Reading the interface of a minibinder for an Aerococcus FeS cluster biogenesis protein

The target is an FeS cluster biogenesis domain-containing protein from Aerococcus: MKLFFTQKAIQQLQNLDRFHNICLTTSDETGHTSHRAYRSLVLQTNAPSFESFDEVLETHIGQIHVTTQALSMLGNDNRIDFDEFRQVFVLLTDDQMVDDNLYCIDH

The starting design is a 79-residue minibinder with three helices: NSSYDYLKRAKEYKGNELLREVYEVFKGLFKSLDELFQLVHKSPAFSGEEREELFDLIFEIRDRATDLFFEIAEKITAQ

In silico complex, binder last:
């Protein structure tokens, strides 16, 4: 299992100063989506300390913590890109767009 | 419409200065919507239910703005 951030995604995280303590969680783990009808992935930046053991993915931008629930929603080759026009992150797995509106929550 | 489709279409319209100006205006609008999303998320003034309602509205505005961009783009390119 691999996770890549495109140059557009990296640049956006840097421009917003959102590249410290990056993790990937599910919507029901964040508390801000308690009324959602479905579970989705959430990118978190400047997250609080990682107090419990989570899965860790090595990427070219460092270690990304991934909860067990979020890991189950990923494919083999995962890519986080940034839609410069709509100003949102997107997630592709195995070259398929699986989320065209990946939430990014900054702490 | 997906983020990748508009990039393909943008290449088809290269040299159209008015379309590029409209594109940049909408890009600015989308940046403002993301900033609003983050402010709503961080503000202690909202309950969890209020945040969800505001998030839904922000996403609807983004979707509507995307549709509006393509309506305008179609009009400009139909000249």
């Amino acid at each position: 299992m691999k996770l890549f951030f495109t140059q557009k995604a990296i640049q956006q995280l840097q421009n917003l100063d959102r590249f410290h303590n990056i993790c990937l969680t599910t919507s029901d783990e964040t508390g801000h989506t308690s009324h959602r009808a479905y579970r989705s992935l959430v990118l978190q930046t400047n997250a609080p300390s990682f107090e419990s053991f989570d899965e860790v993915l090595e990427t070219h931008i460092g270690q990304i913590h991934v909860t067990t629930q979020a890991l189950s929603m990923l494919g083999n080759d995962n890519r986080i890109d940034f839609d410069e026009f709509r100003q949102v992150f997107v997630l592709l797995t195995d070259d398929q767009m699986v989320d065209d509106n990946l939430y990014c929550i900054d702490h | 419409n997906s983020s990748y489709d508009y990039l393909k279409r943008a290449k088809e319209y290269k040299g159209n200065e008015l379309l590029r100006e409209v594109y940049e205006v909408f890009k600015g609008l989308f940046k403002s919507l993301d900033e609003l999303f983050q402010l709503v998320h961080k503000s202690p003034a909202f309950s969890g239910e209020e945040r969800e309602e505001l998030f839904d509205l922000i996403f609807e505005i983004r979707d509507r703005a995307t549709d509006l961009f393509f309506e305008i783009a179609e009009k400009i390119t139909a000249q």

At one end of the site, binder residues Tyr6, Tyr23, Phe26, Lys27, Phe30 and Phe69 gather around Phe85, on a target loop that also carries Glu84 and Arg86. Farther along, the binder's second and third helices meet the target from Asn101 to Asp106 and reach its loop around Thr33.

All structures and outcomes here are computed predictions, and no binding has been measured. Each variant is built on and compared with the reference, the best design so far, and its substitutions are kept only if it ranks better.

What does Leu7Glu do in the binder's first helix, where leucine has no stable contact with the target?

Result: The ranking is about the same. Glu7 forms a salt bridge with target Lys8 but sits near target Glu84, so attraction and repulsion may cancel.

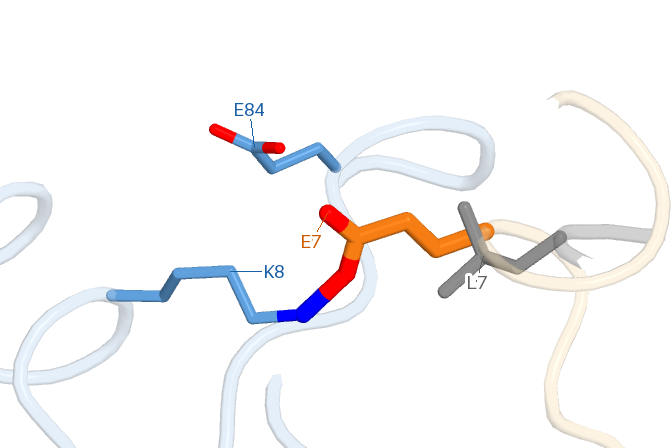
Leu7Glu near target Lys8 and Glu84, with the old side chain gray, the new one orange and target residues blue. Dashes in these pictures mark polar contacts in a single prediction; some don't hold up in repeat predictions, and the text doesn't count them.

Binder Asp34, in the second helix, only grazes target Gln87. Does removing its charge with Asp34Asn matter?

Result: Little changes in rank. Asn34 grazes the same residue, suggesting a peripheral position, although binder Asp63 gains a salt bridge with target Arg86.

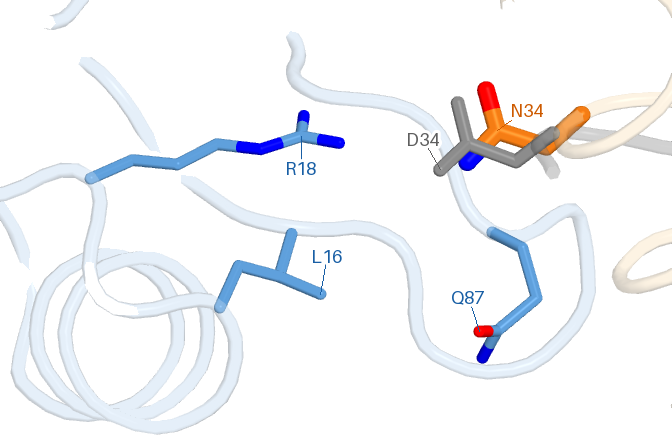
Asp34Asn with target Leu16, Arg18 and Gln87.

What about Lys27Leu, Phe37Gln and Glu52Asp together, replacing residues that rest against target Phe85, Tyr103 and Thr33, respectively?

Result: This variant is roughly level with the reference. Leu27 keeps its contact, Gln37 nearly loses target Tyr103, and Asp52 hydrogen bonds to target His32 and the Thr33 backbone. Gains and losses may balance.

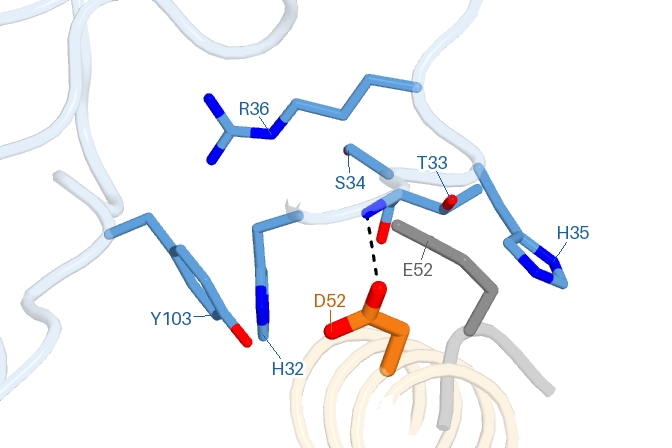
Glu52Asp with target His32 through Arg36 and Tyr103.

Binder Phe30 lies against target Phe85, Arg86 and Gln87. How does Phe30Asp fare?

Result: It ranks far worse, with no reliable predicted binding arrangement. A small, charged side chain probably cannot replace the broad nonpolar surface that the ring offers this loop.

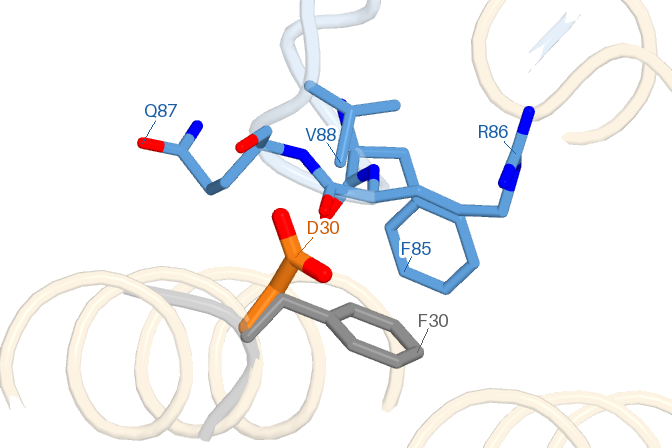
Phe30Asp overlaid on the reference pose, with target Phe85 through Val88.

Binder Tyr23 and Phe69 touch target Phe85, while Lys42 forms a salt bridge with target Asp106. What follows from Tyr23Glu, Lys42Gln and Phe69Met?

Result: The variant ranks far worse, and its placement becomes uncertain. Losing aromatic packing and a charge pair could both contribute.

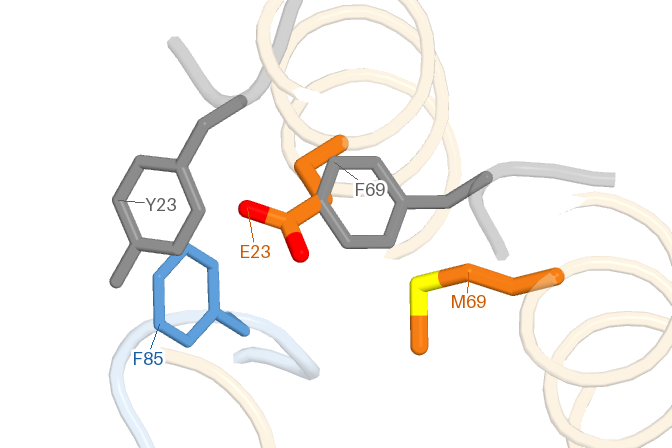
Phe69Met and Tyr23Glu around target Phe85.

In the third helix, binder Thr66 rests against target Arg86. What does Thr66Asp do there?

Result: The rank holds about steady. Despite its negative charge, Asp66 only brushes target Arg86 and Phe85. Contacts gained elsewhere, with target His32 and His35, may offset packing lost at Phe85 and Val88.

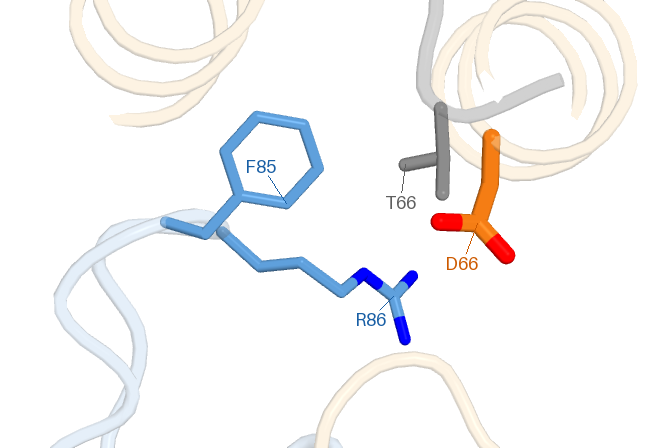
Thr66Asp with target Phe85 and Arg86.

Binder Arg62 touches target Val88 and hydrogen bonds to Asn101. What if Arg62Leu joins Lys42Tyr and Phe69Leu, which alter partners of target Asp106 and Phe85?

Result: The design ranks far worse, and no convincing complex is predicted. Lost polar contacts or the missing ring may be responsible, but their effects cannot be separated.

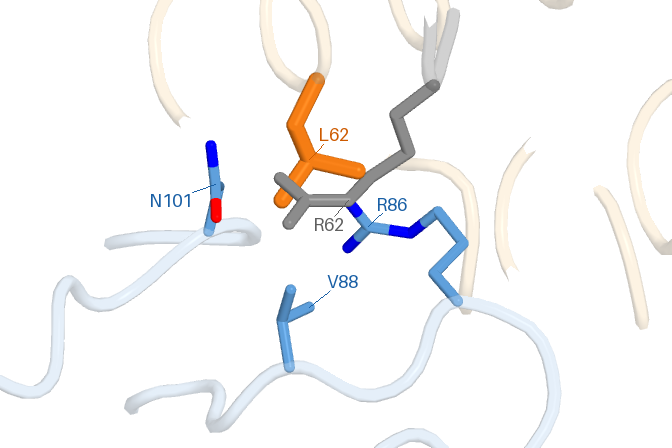
Arg62Leu with target Arg86, Val88 and Asn101.

Binder Phe26 meets target Phe85, while Gln38 touches target Arg18 and hydrogen bonds to the Cys104 backbone. How do Phe26Ser and Gln38Trp fare together?

Result: They rank far worse, leaving the binder's position unsettled. Serine may leave a gap beside target Phe85, and bulky tryptophan may fit poorly in glutamine's polar niche.

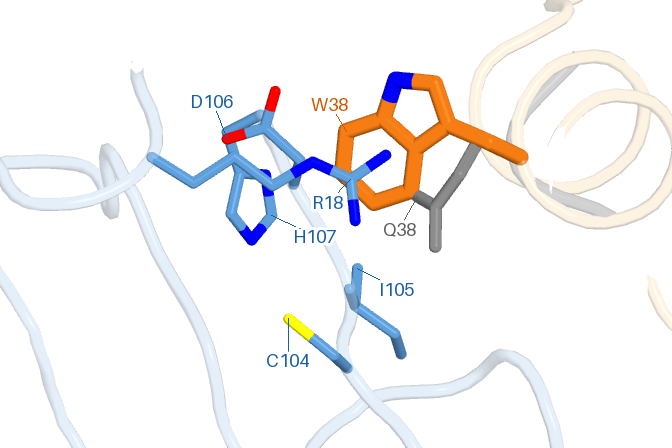
Gln38Trp overlaid on the reference pose, with target Arg18 and Cys104 through His107.

What does Tyr23Met do alone, replacing a ring that lies against target Phe85?

Result: It ranks worse. Met23 hardly reaches target Phe85, and binder Tyr6 also loses that contact, though Leu7 gains it. A flexible chain seems a poor substitute for the flat ring.

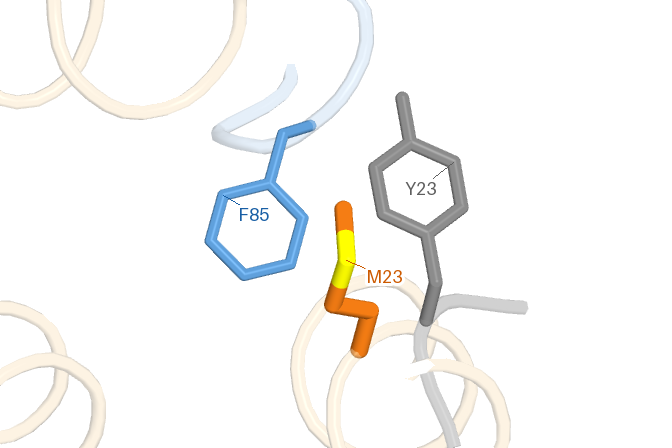
Tyr23Met beside target Phe85.

How about Tyr23Arg and Lys27Leu, both at contacts with target Phe85, plus Glu52Asp at the contact with target Thr33?

Result: The combination ranks worse. Arg23 and Leu27 still touch target Phe85, but Asp52 only skims its loop. Since the other two substitutions appeared in a neutral variant earlier, losing Tyr23 is the likeliest cause.

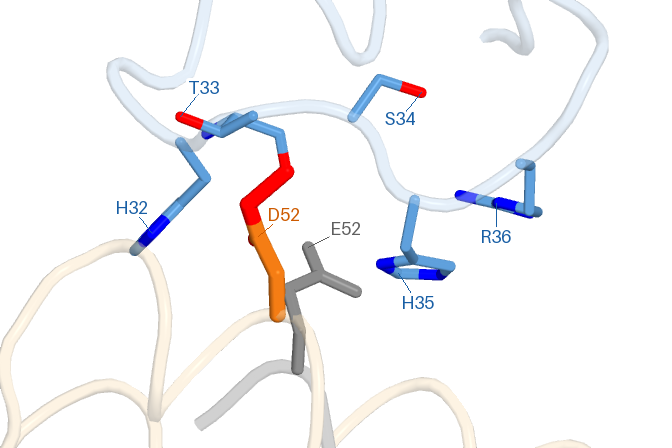
Glu52Asp with target His32 through Arg36.

Binder Lys27 leans on target Phe85. What happens with Lys27Val alone?

Result: It ranks better and becomes the reference. Val27 touches target Phe85 and Gln87, and binder Leu7 now meets target Asp83. A compact, nonpolar side chain probably suits the neighboring ring better than a long, charged one.

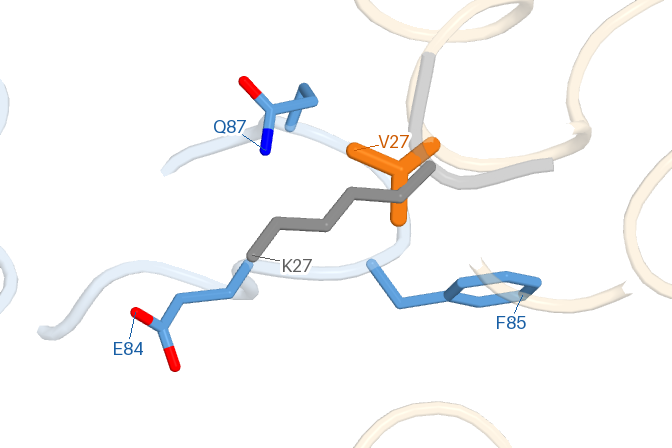
Lys27Val with target Glu84, Phe85 and Gln87.

In this reference, binder Tyr23 contacts target Phe85, Lys42 grazes target Asp106, and Glu52 rests on target Ser34. What do Tyr23Gly, Lys42His and Glu52Asp do?

Result: The variant ranks far worse. His42 hydrogen bonds to the target Asp106 backbone and Asp52 to target Thr33, but Gly23 scarcely meets target Phe85. The missing tyrosine is again the main suspect, and glycine may also loosen the helix.

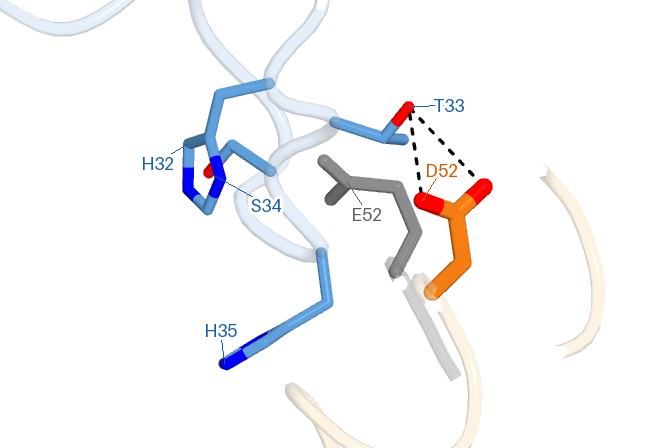
Glu52Asp with target His32 through His35.

Binder Leu7 now lies along target Asp83, Glu84 and Phe85, while Arg51 and Phe55 brush target His32. What comes of Leu7Glu, Arg51Lys and Phe55Met?

Result: This ranks better, and all three are carried forward. Glu7 pairs with target Lys8 and hydrogen bonds to the Glu84 backbone, despite nearby negative charges. Met55 packs against target His32 and Ile105, while Lys51 makes no lasting contact. Binder Ala10 also reaches target Phe85, and Lys11 forms a salt bridge with target Glu84. The first helix may be better seated, but no single substitution can take the credit.

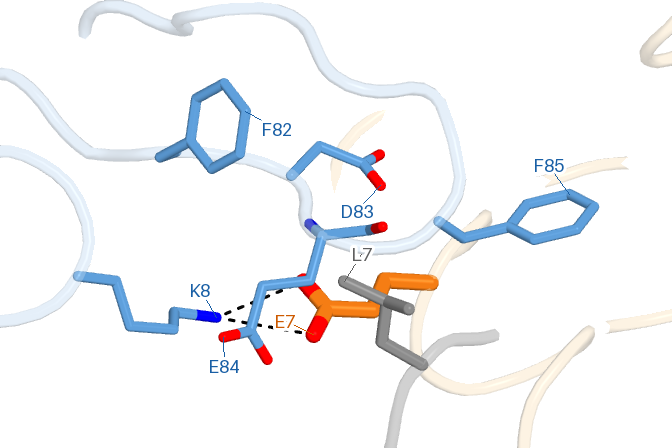
Leu7Glu with target Lys8 and Phe82 through Phe85.

Binder Glu7 pairs with target Lys8, Phe30 covers target Phe85 through Gln87, and Lys31 touches target Gln87. What about Glu7Asp, Phe30Val and Lys31Leu?

Result: The design ranks far worse, without a dependable placement. Losing the ring at position 30 is a plausible cause, given Phe30Asp, though the other changes may contribute.

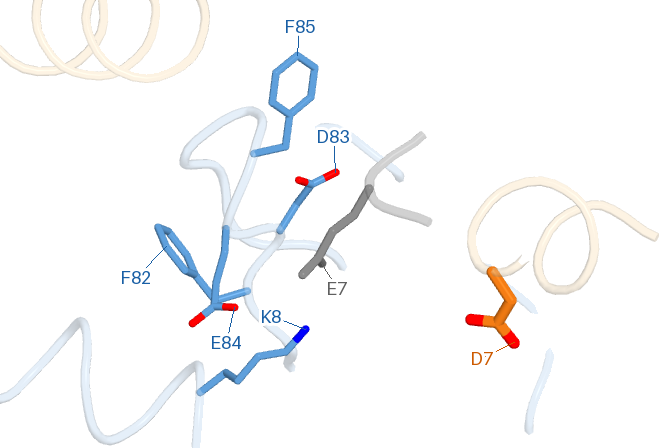
Glu7Asp overlaid on the reference pose, with target Lys8 and Phe82 through Phe85.

Binder Glu52 touches target His32 and hydrogen bonds to Thr33, while Phe69 sits against target Phe85. How do Glu52Lys and Phe69Leu fare?

Result: The pair ranks far worse, and the predicted complex is unreliable. Every variant replacing Phe69 has dropped sharply, suggesting that its ring matters, but the charge reversal could also be responsible.

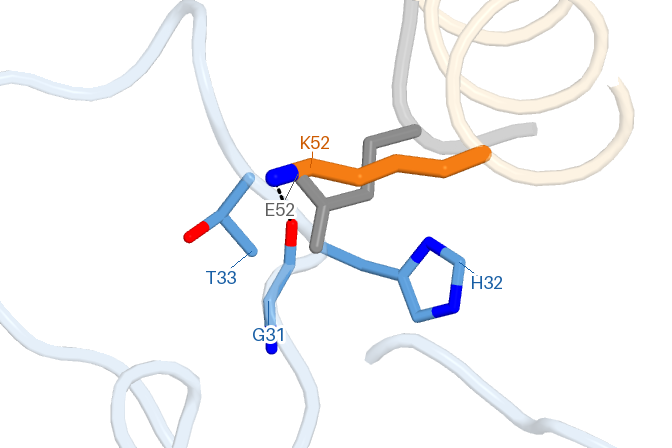
Glu52Lys with target Gly31, His32 and Thr33.

Binder Phe59 rests on target Asn101 and Tyr103. What does Phe59Ala do?

Result: The ranking is essentially unchanged. Ala59 still touches target Tyr103, so this ring appears dispensable.

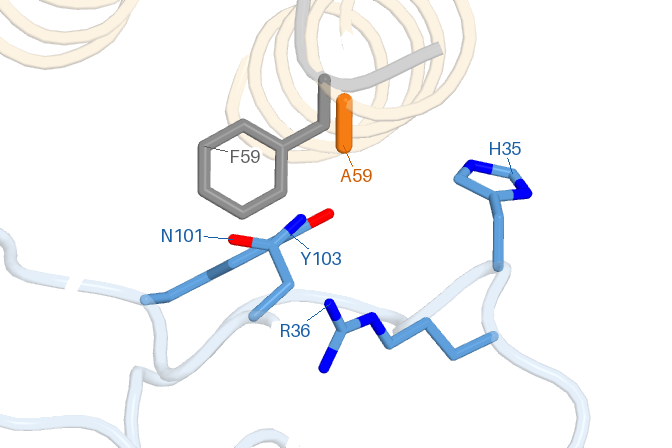
Phe59Ala with target His35, Arg36, Asn101 and Tyr103.

What if Phe59Ala comes with Lys14Leu, at a first-helix position with no regular target contact?

Result: Together they rank better, and both join the reference. Ala59 keeps target Tyr103, binder Met55 gains a backbone hydrogen bond with that residue, and binder Asp56 forms a salt bridge with target Arg36. Lys14Leu appears to make the difference, at least alongside Ala59, yet Leu14 has no consistent target contact to explain it.

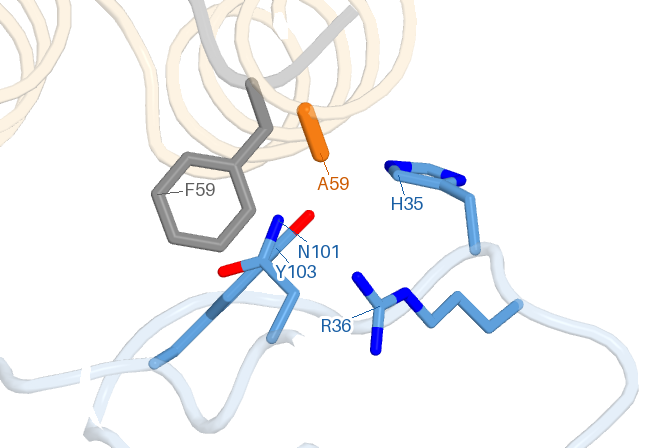
Phe59Ala in the double variant, with target His35, Arg36, Asn101 and Tyr103.

Binder Phe26 touches target Phe85, Glu49 hydrogen bonds to target His35, and Arg62 contacts target Arg86 and Val88. What follows from Phe26Tyr, Glu49Arg and Arg62Pro?

Result: The variant roughly ties with the reference. Tyr26 keeps a ring against target Phe85, Arg49 only grazes target His32, and Pro62 has no stable contact. The lost third-helix interactions seem secondary, although proline usually strains a helix.

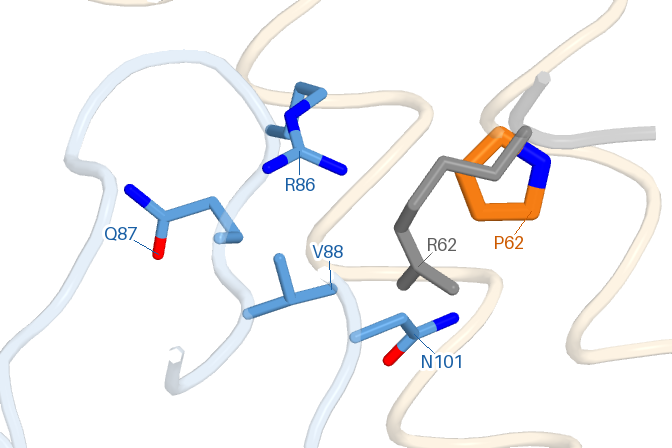
Arg62Pro with target Arg86, Gln87, Val88 and Asn101.

Binder Tyr6 lies against target Arg86 and Asp100. Does removing its hydroxyl with Tyr6Phe matter?

Result: It ranks about the same. Phe6 retains the contact with target Arg86, suggesting that the hydroxyl adds little.

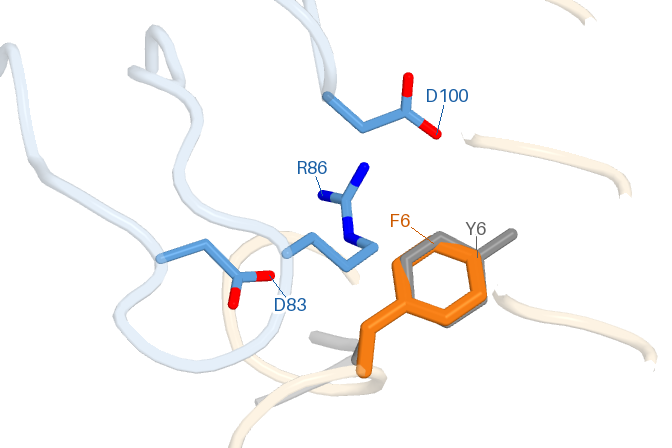
Tyr6Phe with target Asp83, Arg86 and Asp100.

The best design overall carries Leu7Glu, Lys14Leu, Lys27Val, Arg51Lys, Phe55Met and Phe59Ala. It ranks far better than the start and has a confidently predicted interface: NSSYDYEKRAKEYLGNELLREVYEVFVGLFKSLDELFQLVHKSPAFSGEEKEELMDLIAEIRDRATDLFFEIAEKITAQ

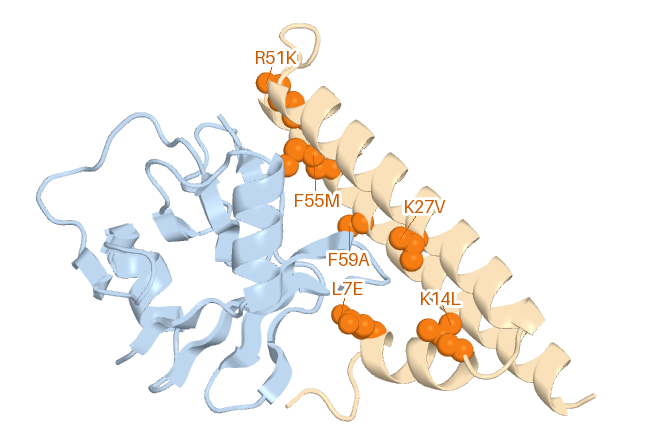
The final complex, with the target pale blue, the binder pale orange and side chains that differ from the start as orange spheres.

Above all, the predictions favor a nonpolar pocket around target Phe85, with aromatic rings at binder positions 23, 26, 30 and 69 and a compact valine at 27. Single substitutions support this at 23, 27 and 30, while the evidence for 26 and 69 comes from combinations. Around the pocket, the best model pairs binder Glu7, Lys11, Lys42, Asp56 and Asp63 with target Lys8, Glu84, Asp106, Arg36 and Arg86, respectively, though none of these salt bridges is shown to be essential.

Methionine at binder position 55 and alanine at 59 suffice against target Tyr103, and positions 6, 34 and 66 tolerate the changes tried. What the predictions disfavor is trading the rings around target Phe85 for small, flexible or charged side chains.